# Reading a nanobody's interface with a DUF1905 protein

The starting design is a 115-residue nanobody set against an aromatic face of a DUF1905 domain-containing protein from Sphingomonadales. All structures and binding effects here are computed, not measured.

Target: MHDSNSTLTFTAELWRWTPQPPAKASWHFVTVTGAVADALRARAFELRAMGGARGFGSVRVEACIQGVRFASSVFPHSESGGYVLPVKAEVRRAARIAAGDLVEVEIRA

Starting design: QLQLVESGGGLVQAGGSMRLSCAASRNLDDYESGWHRQAPGKQRELVAKILLDRPTYADSVKGRFTISRDNTKNTVYLQMNSLKVEDTAVYYCAATLITNAEDYWGQGTQVTVSS

Backbone model:
């Protein structure tokens, strides 16, 4: 769906990242690439023009993963050429997902 | 709530080196962090950042600048080598909280590269 309200859907793998030691906790992300990432870059450009740009180009979003809604942000991710979306533990528990799972994601920016 | 204080700026000859430091008031594991710069009459631009322990650099500084972080000191560094006159700018430390994208900025430190 390419609607003008910036609602974007895709499937992605949930993956785990652990900071370098002495890290005490891990983070979980989905990676956003392709047309969805292009739409997010266009939104980021629009926000910059209106004076609302974030310092490293992050974009605040409302997301839905496996039917569970949450507020978050997407961060530019040079390795993928797209963005990463953090997925907190409370969302993972409610959606019953874990690292390695393919999940259906909806993003509104 | 997060406070960032830059240091290490000053005057340096072209071809020289300088290291900037950014002391944070708390641990930066939950933050994307790095450096921007603003030259007179220009827009602020990204220089280098660290996200998920991986650095990213602007094309204009690749191979000359190195960003690093010392978590035991809550400090982000920018090592600047092979400095050019066009690197003259105010350098700002910045951090963004990963969960909600809230931005925090330092006051800036002047770097002046003389020919």
């Amino acid at each position: 769906m390419h609607d003008s309200n910036s609602t974007l859907t895709f499937t992605a793998e949930l993956w785990r990242w652990t900071p370098q030691p002495p890290a005490k906790a891990s983070w979980h992300f989905v990676t956003v690439t392709g047309a969805v990432a292009d739409a997010l870059r266009a939104r980021a450009f629009e926000l910059r023009a209106m004076g609302g740009a974030r310092g490293f180009g992050s974009v605040r979003v409302e997301a839905c993963i496996q039917g569970v809604r949450f507020a978050s942000s997407v961060f530019p991710h040079s390795e993928s050429g797209g963005y990463v979306l953090p997925v907190k533990a409370e969302v993972r528990r409610a959606a019953r997902i874990a690292a390695g799972d393919l999940v259906e994601v909806e993003i509104r920016a | 709530q997060l406070q960032l204080v830059e240091s290490g700026g000053g005057l340096v000859q072209a071809g020289g080196s300088m290291r900037l430091s950014c002391a944070a008031s708390r641990n930066l594991d939950d933050y994307e962090s790095g450096w921007h710069r603003q030259a007179p009459g220009k827009q602020r631009e990204l220089v280098a950042k660290i996200l998920l322990d991986r650095p990213t650099y602007a094309d204009s500084v690749k191979g000359r600048f190195t960003i690093s972080r010392d978590n035991t000191k809550n400090t982000v560094y920018l090592q600047m080598n092979s400095l050019k006159v066009e690197d003259t700018a105010v350098y700002y430390c910045a951090a963004t909280l990963i969960t909600n994208a809230e931005d925090y900025w330092g006051q800036g430190t002047q770097v002046t590269v003389s020919s």

Numbering runs sequentially along each chain, not by an antibody scheme. The binder's CDR3 loop lies across target Trp27 and Phe75, while CDR2 reaches target Trp17 and a helix carrying Ser78 and Glu79. Framework and CDR residues together cradle a target loop containing Arg54, Gly55 and Phe56.

Each trial mutates the template, meaning the best binder so far.

## Trial 1: Position 29

Q: Would you expect aspartate 29 to glutamate to loosen the binder's hold?

A: No, the predicted hold is about the same, and the template stays. The longer CDR1 side chain rests against target Pro19 and Ala23, where aspartate only grazes Pro19 and Trp27, but the extra reach apparently adds little.

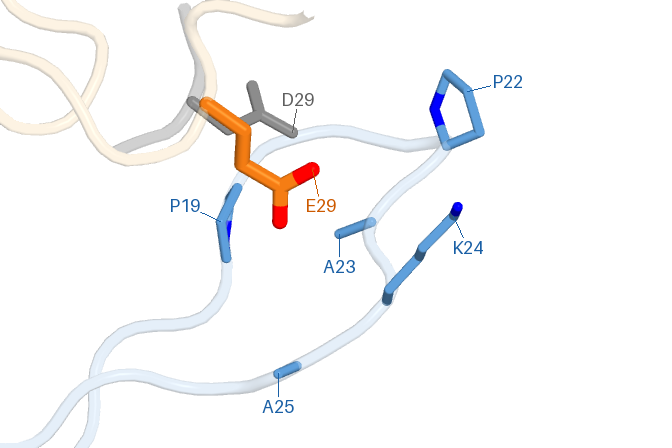
Aspartate 29 to glutamate near target Pro19 and Ala23, with the old side chain gray, the new one orange and target residues blue. These views use one predicted model apiece and draw its polar contacts as dashes; the discussion ignores those that don't recur across predictions.

## Trial 2: Position 34

Q: How does glycine 34 to leucine stack up against the template?

A: Far behind in predicted binding, so glycine stays. This CDR1 glycine just brushes target Phe56. The variant cannot be placed reliably, perhaps because leucine crowds the space that ring occupies.

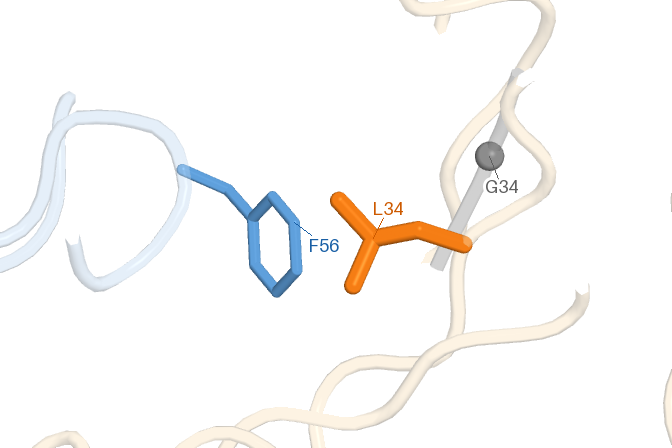
Glycine 34 to leucine beside target Phe56.

## Trial 3: Position 51

Q: Which way does leucine 51 to phenylalanine shift affinity?

A: Upward, by prediction, and this becomes the template. In CDR2, leucine only skims target Phe75, Pro76 and Val84. Phenylalanine settles against Phe75 and Val84, probably filling out this hydrophobic patch. Binder Asp30 also gains a hydrogen bond to target Trp27.

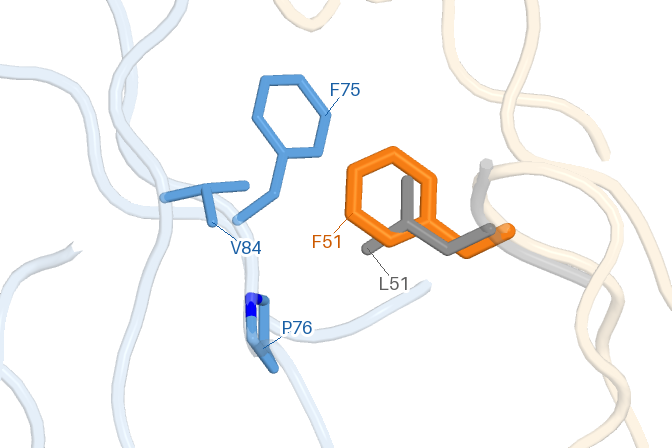
Leucine 51 to phenylalanine with target Phe75, Pro76 and Val84.

## Trial 4: Position 34

Q: Should glycine 34 to isoleucine loosen the hold?

A: Yes, the computed hold is far weaker, and the template stands. Glycine's light touch on target Phe56 gives way to an uncertain binding arrangement, again suggesting too little room.

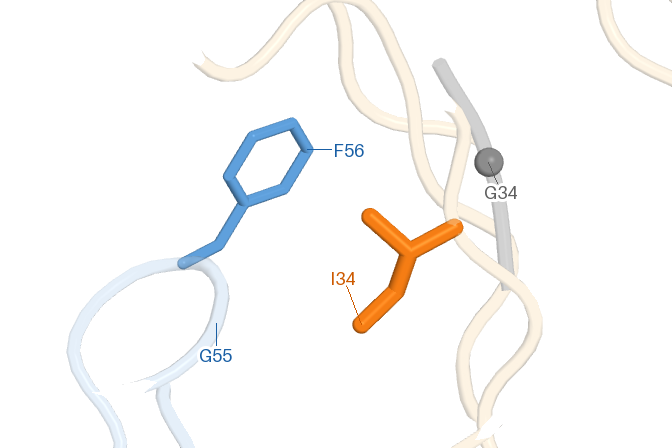
Glycine 34 to isoleucine near target Gly55 and Phe56.

## Trial 5: Position 32

Q: How does glutamate 32 to valine compare with the template?

A: Ahead in predicted binding, so it is carried forward. This CDR1 position keeps its contact with target Phe56 and adds Phe75. A compact nonpolar side chain likely suits these rings better than a charged one that prefers water.

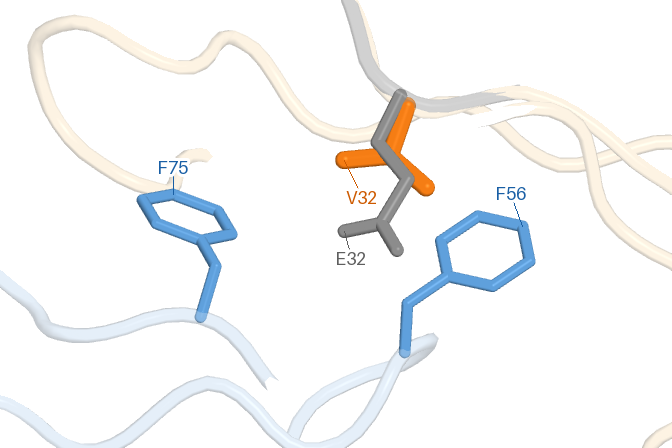
Glutamate 32 to valine with target Phe56 and Phe75.

## Trial 6: Position 97

Q: In which direction does leucine 97 to valine move affinity?

A: Predicted affinity drops, so the mutation is set aside. Both CDR3 side chains only graze target Phe75, while binder Thr96 and Ile98 gain contacts with target Phe56 and Phe29, respectively. The contacts do not explain the loss.

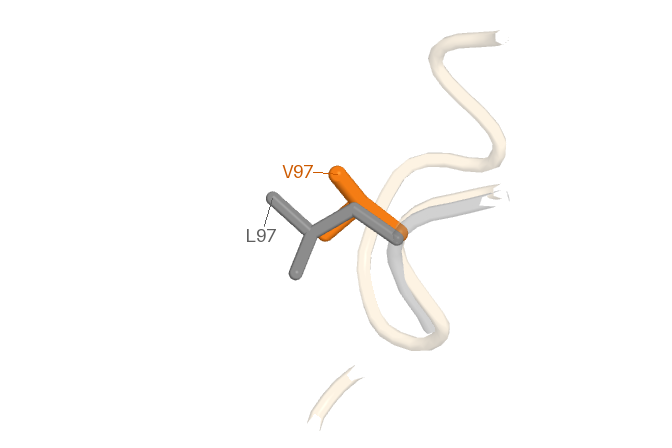
Leucine 97 to valine, with no target residue near enough to draw.

## Trial 7: Positions 97 and 99

Q: Would you expect leucine 97 to alanine plus threonine 99 to alanine to loosen the hold?

A: No, the modelled hold tightens, and both join the template. Binder residue 97 still hardly meets target Phe75. Residue 99 trades packing against target Trp27 for a hydrogen bond from its own backbone to target Lys88, and binder Ile98 reaches target Phe29. Smaller side chains may let CDR3 settle differently, but neither mutation can be credited alone.

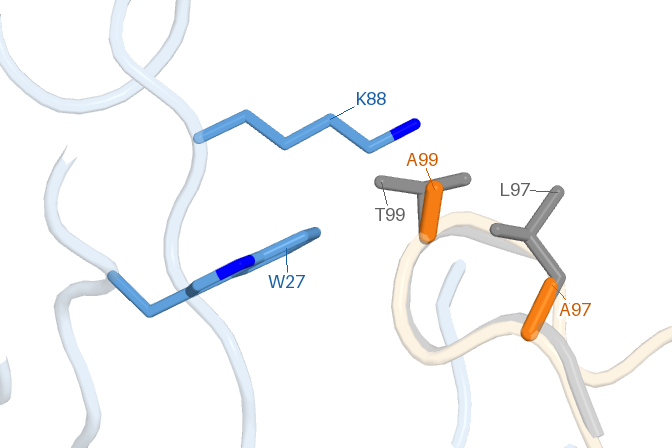
Leucine 97 to alanine and threonine 99 to alanine, with target Trp27 and Lys88.

## Trial 8: Position 103

Q: Where does aspartate 103 to proline stand against the template?

A: Far behind in computed binding, so aspartate stays. This CDR3 residue forms a salt bridge with target Arg54 and a hydrogen bond to the target's Gly55 backbone. Proline's side chain can supply neither, and the variant has no dependable placement.

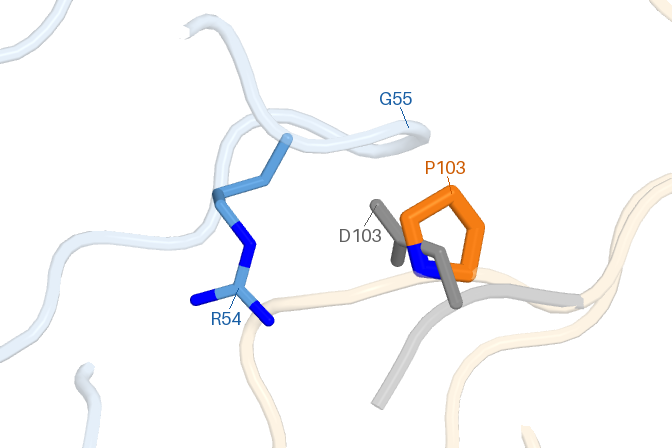
Aspartate 103 to proline, overlaid on the template's pose, with target Arg54 and Gly55.

## Trial 9: Position 53

Q: Which way does aspartate 53 to serine push affinity?

A: Neither way: predicted affinity holds about steady, and the template is unchanged. In CDR2, aspartate leans on target Trp17 while serine scarcely reaches it, suggesting that this contact contributes little.

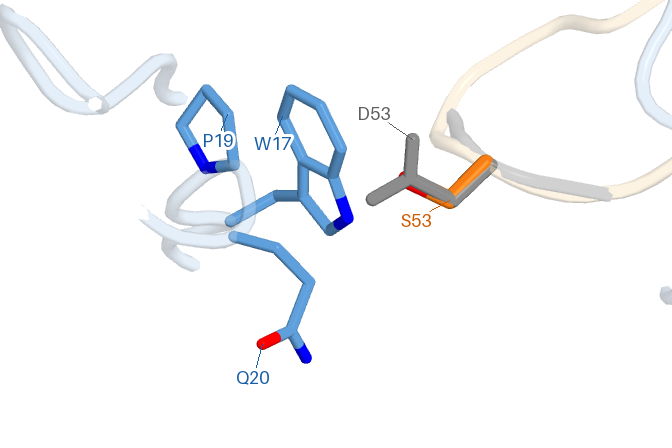
Aspartate 53 to serine near target Trp17, Pro19 and Gln20.

## Trial 10: Position 52

Q: Is leucine 52 to tyrosine likely to loosen the hold?

A: Yes, the predicted hold loosens, so leucine stays. This CDR2 leucine nestles against target Trp15, Trp17 and Phe29. Tyrosine keeps only Trp17 of these and hydrogen-bonds to target His77 and Glu79. Those polar bonds seem not to repay the lost packing, even though binder Phe51 picks up target Phe29.

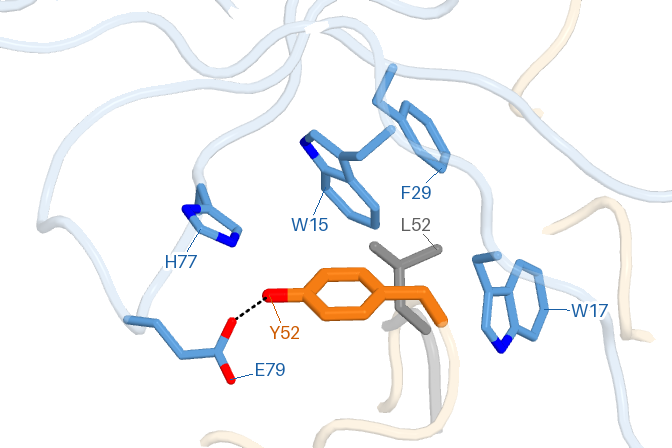
Leucine 52 to tyrosine with target Trp15, Trp17, Phe29, His77 and Glu79.

## Trial 11: Position 103

Q: How does aspartate 103 to tyrosine measure up to the template?

A: Far behind in predicted binding, and it is dropped. Tyrosine lies against target Gly55 but forfeits the hydrogen bond there and the salt bridge to target Arg54. Binder His36 also loses its hydrogen bond to Gly55, and binder Trp105 its packing. Together with the proline result, this suggests that aspartate anchors the target loop.

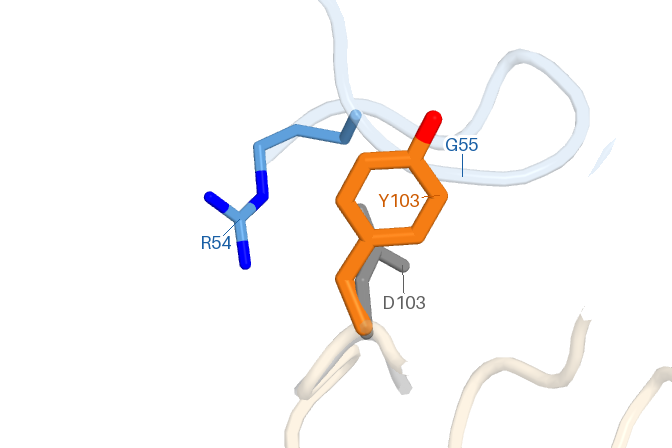
Aspartate 103 to tyrosine beside target Arg54 and Gly55.

## Trial 12: Position 34

Q: Where does glycine 34 to tyrosine send affinity?

A: Downward, as computed, so the template stands. Tyrosine presses on target Phe56, which glycine only brushes, but binder Val32 and Leu46 lose that ring and binder His36 loses its hydrogen bond to target Gly55. The added bulk appears to displace the target loop.

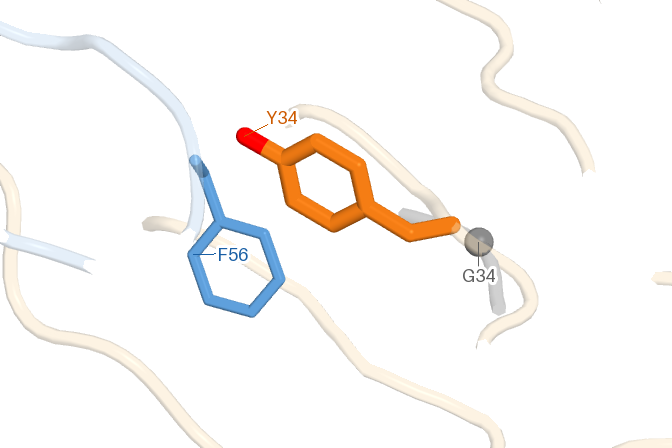
Glycine 34 to tyrosine beside target Phe56.

## Trial 13: Position 101

Q: Would alanine 101 to glycine loosen the hold?

A: No, the modelled hold is essentially unchanged, and alanine stays. This CDR3 residue hydrogen-bonds to target Arg54 through its own backbone in both versions, so the methyl group seems dispensable.

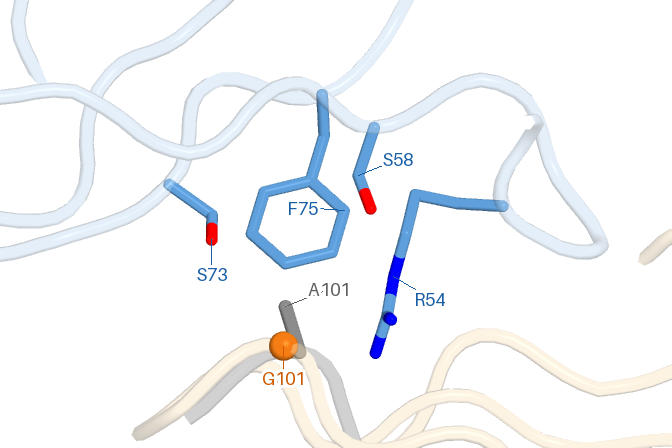
Alanine 101 to glycine with target Arg54, Ser58, Ser73 and Phe75.

## Trial 14: Position 54

Q: How does mutating the binder's arginine 54 to leucine compare with the template?

A: Roughly level in predicted binding, so nothing is carried forward. The CDR2 arginine rests against target Glu79, which leucine hardly reaches. That contact appears to matter little.

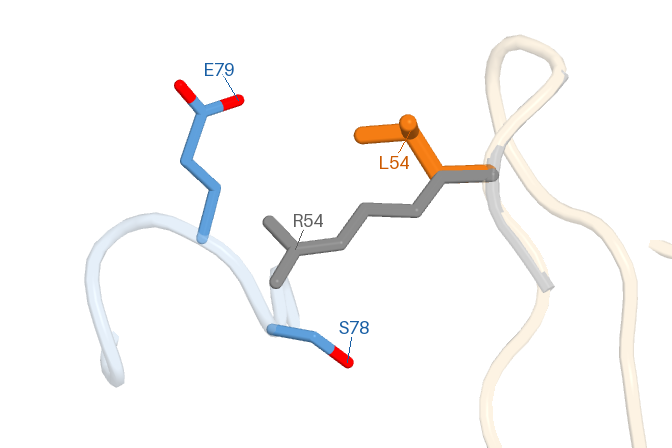
Binder arginine 54 to leucine near target Ser78 and Glu79.

## Trial 15: Position 34

Q: On the current template, which way does glycine 34 to leucine shift affinity?

A: Sharply downward, by prediction, and glycine stays. Leucine makes fuller contact with target Phe56 than glycine does, but the ring leaves binder Val32, Leu46 and Lys49 for Thr96 and Asp103. It seems to be pushed out of its seat.

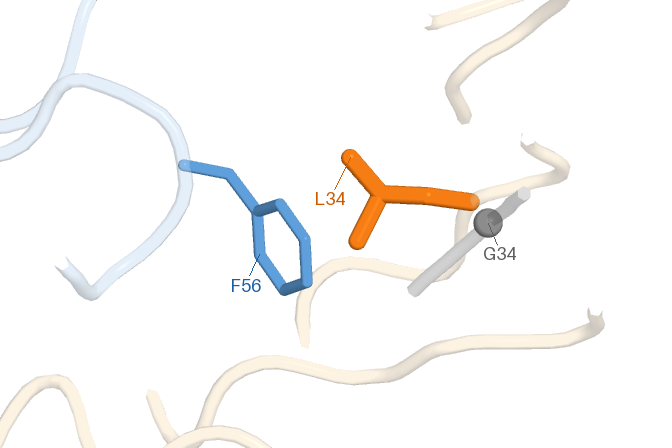
Glycine 34 to leucine with target Phe56.

## Trial 16: Positions 49 and 52

Q: Would you expect lysine 49 to glycine plus leucine 52 to glutamate to loosen the hold?

A: Yes, the computed hold loosens, and neither CDR2 mutation is kept. Glycine gives up most of lysine's contact with target Phe56. Glutamate keeps target Trp15 and Trp17 and hydrogen-bonds to His77, but loses Phe29 and sits near the like charge of target Glu79. Lost packing, repulsion or both could be responsible.

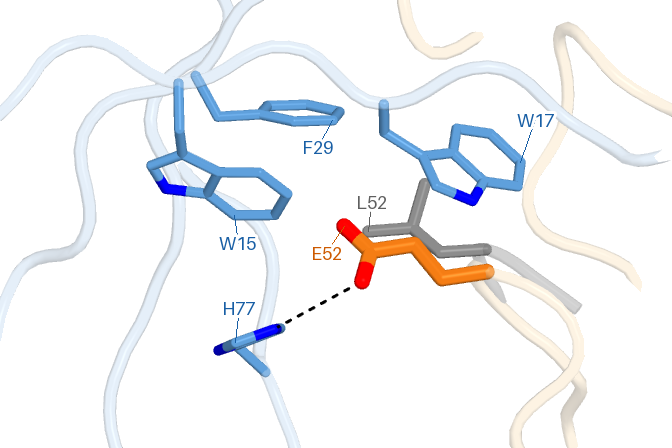
Leucine 52 to glutamate with target Trp15, Trp17, Phe29 and His77.

## Trial 17: Position 54

Q: How does the binder's arginine 54 to lysine variant stack up against the template?

A: About level in modelled binding, so arginine stays. Lysine keeps the contact with target Glu79 and adds a salt bridge, whose benefit may be offset by competition from water.

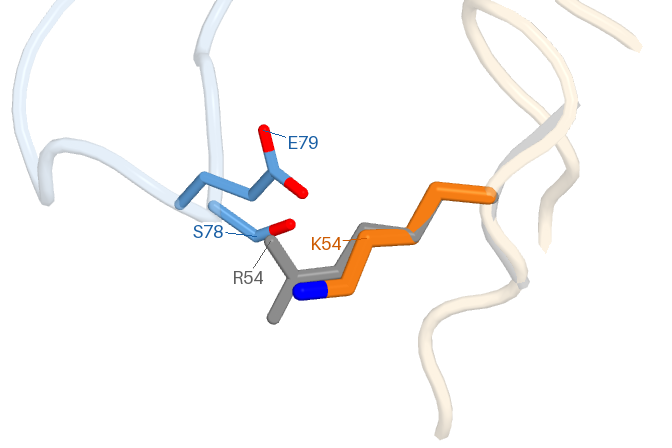
Binder arginine 54 to lysine near target Ser78 and Glu79.

## What this target wants from a binder

The best design is the template from trial 7, far ahead of the start in predicted binding and with a confidently modelled interface. It carries glutamate 32 to valine, leucine 51 to phenylalanine, leucine 97 to alanine and threonine 99 to alanine.

Final design: QLQLVESGGGLVQAGGSMRLSCAASRNLDDYVSGWHRQAPGKQRELVAKIFLDRPTYADSVKGRFTISRDNTKNTVYLQMNSLKVEDTAVYYCAATAIANAEDYWGQGTQVTVSS

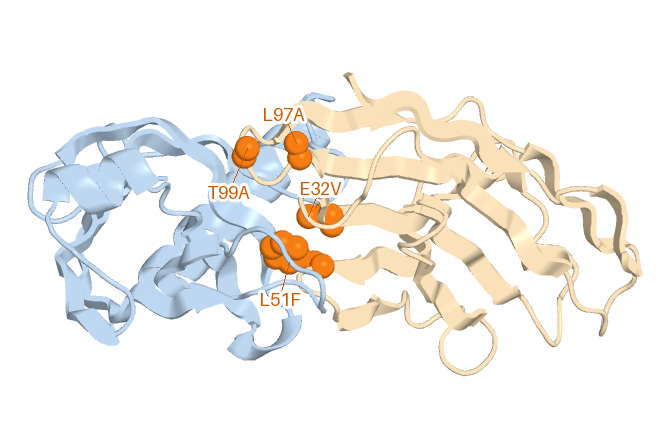
The final complex, with the target pale blue, the binder pale orange and side chains that differ from the start as orange spheres.

The predictions favor nonpolar side chains against the target's aromatic face: binder Val32 on target Phe56 and Phe75, binder Phe51 on target Phe75 and Val84, and binder Leu52 on target Trp15, Trp17 and Phe29. In CDR3, they favor alanines at 97 and 99, tested only as a pair, flanking Ile98 as it lies on target Trp27, Phe29 and Pro86.

At the target loop, they favor binder Asp103 to hold target Arg54 and Gly55, and binder Gly34, apparently to leave room for target Phe56. Binder positions 29, 53, 54 and 101 tolerate the substitutions tried. The predictions argue against bulk at 34, replacing the aspartate at 103, and tyrosine at 52, with a less certain warning about glutamate at 52 and glycine at 49, which are tested only together.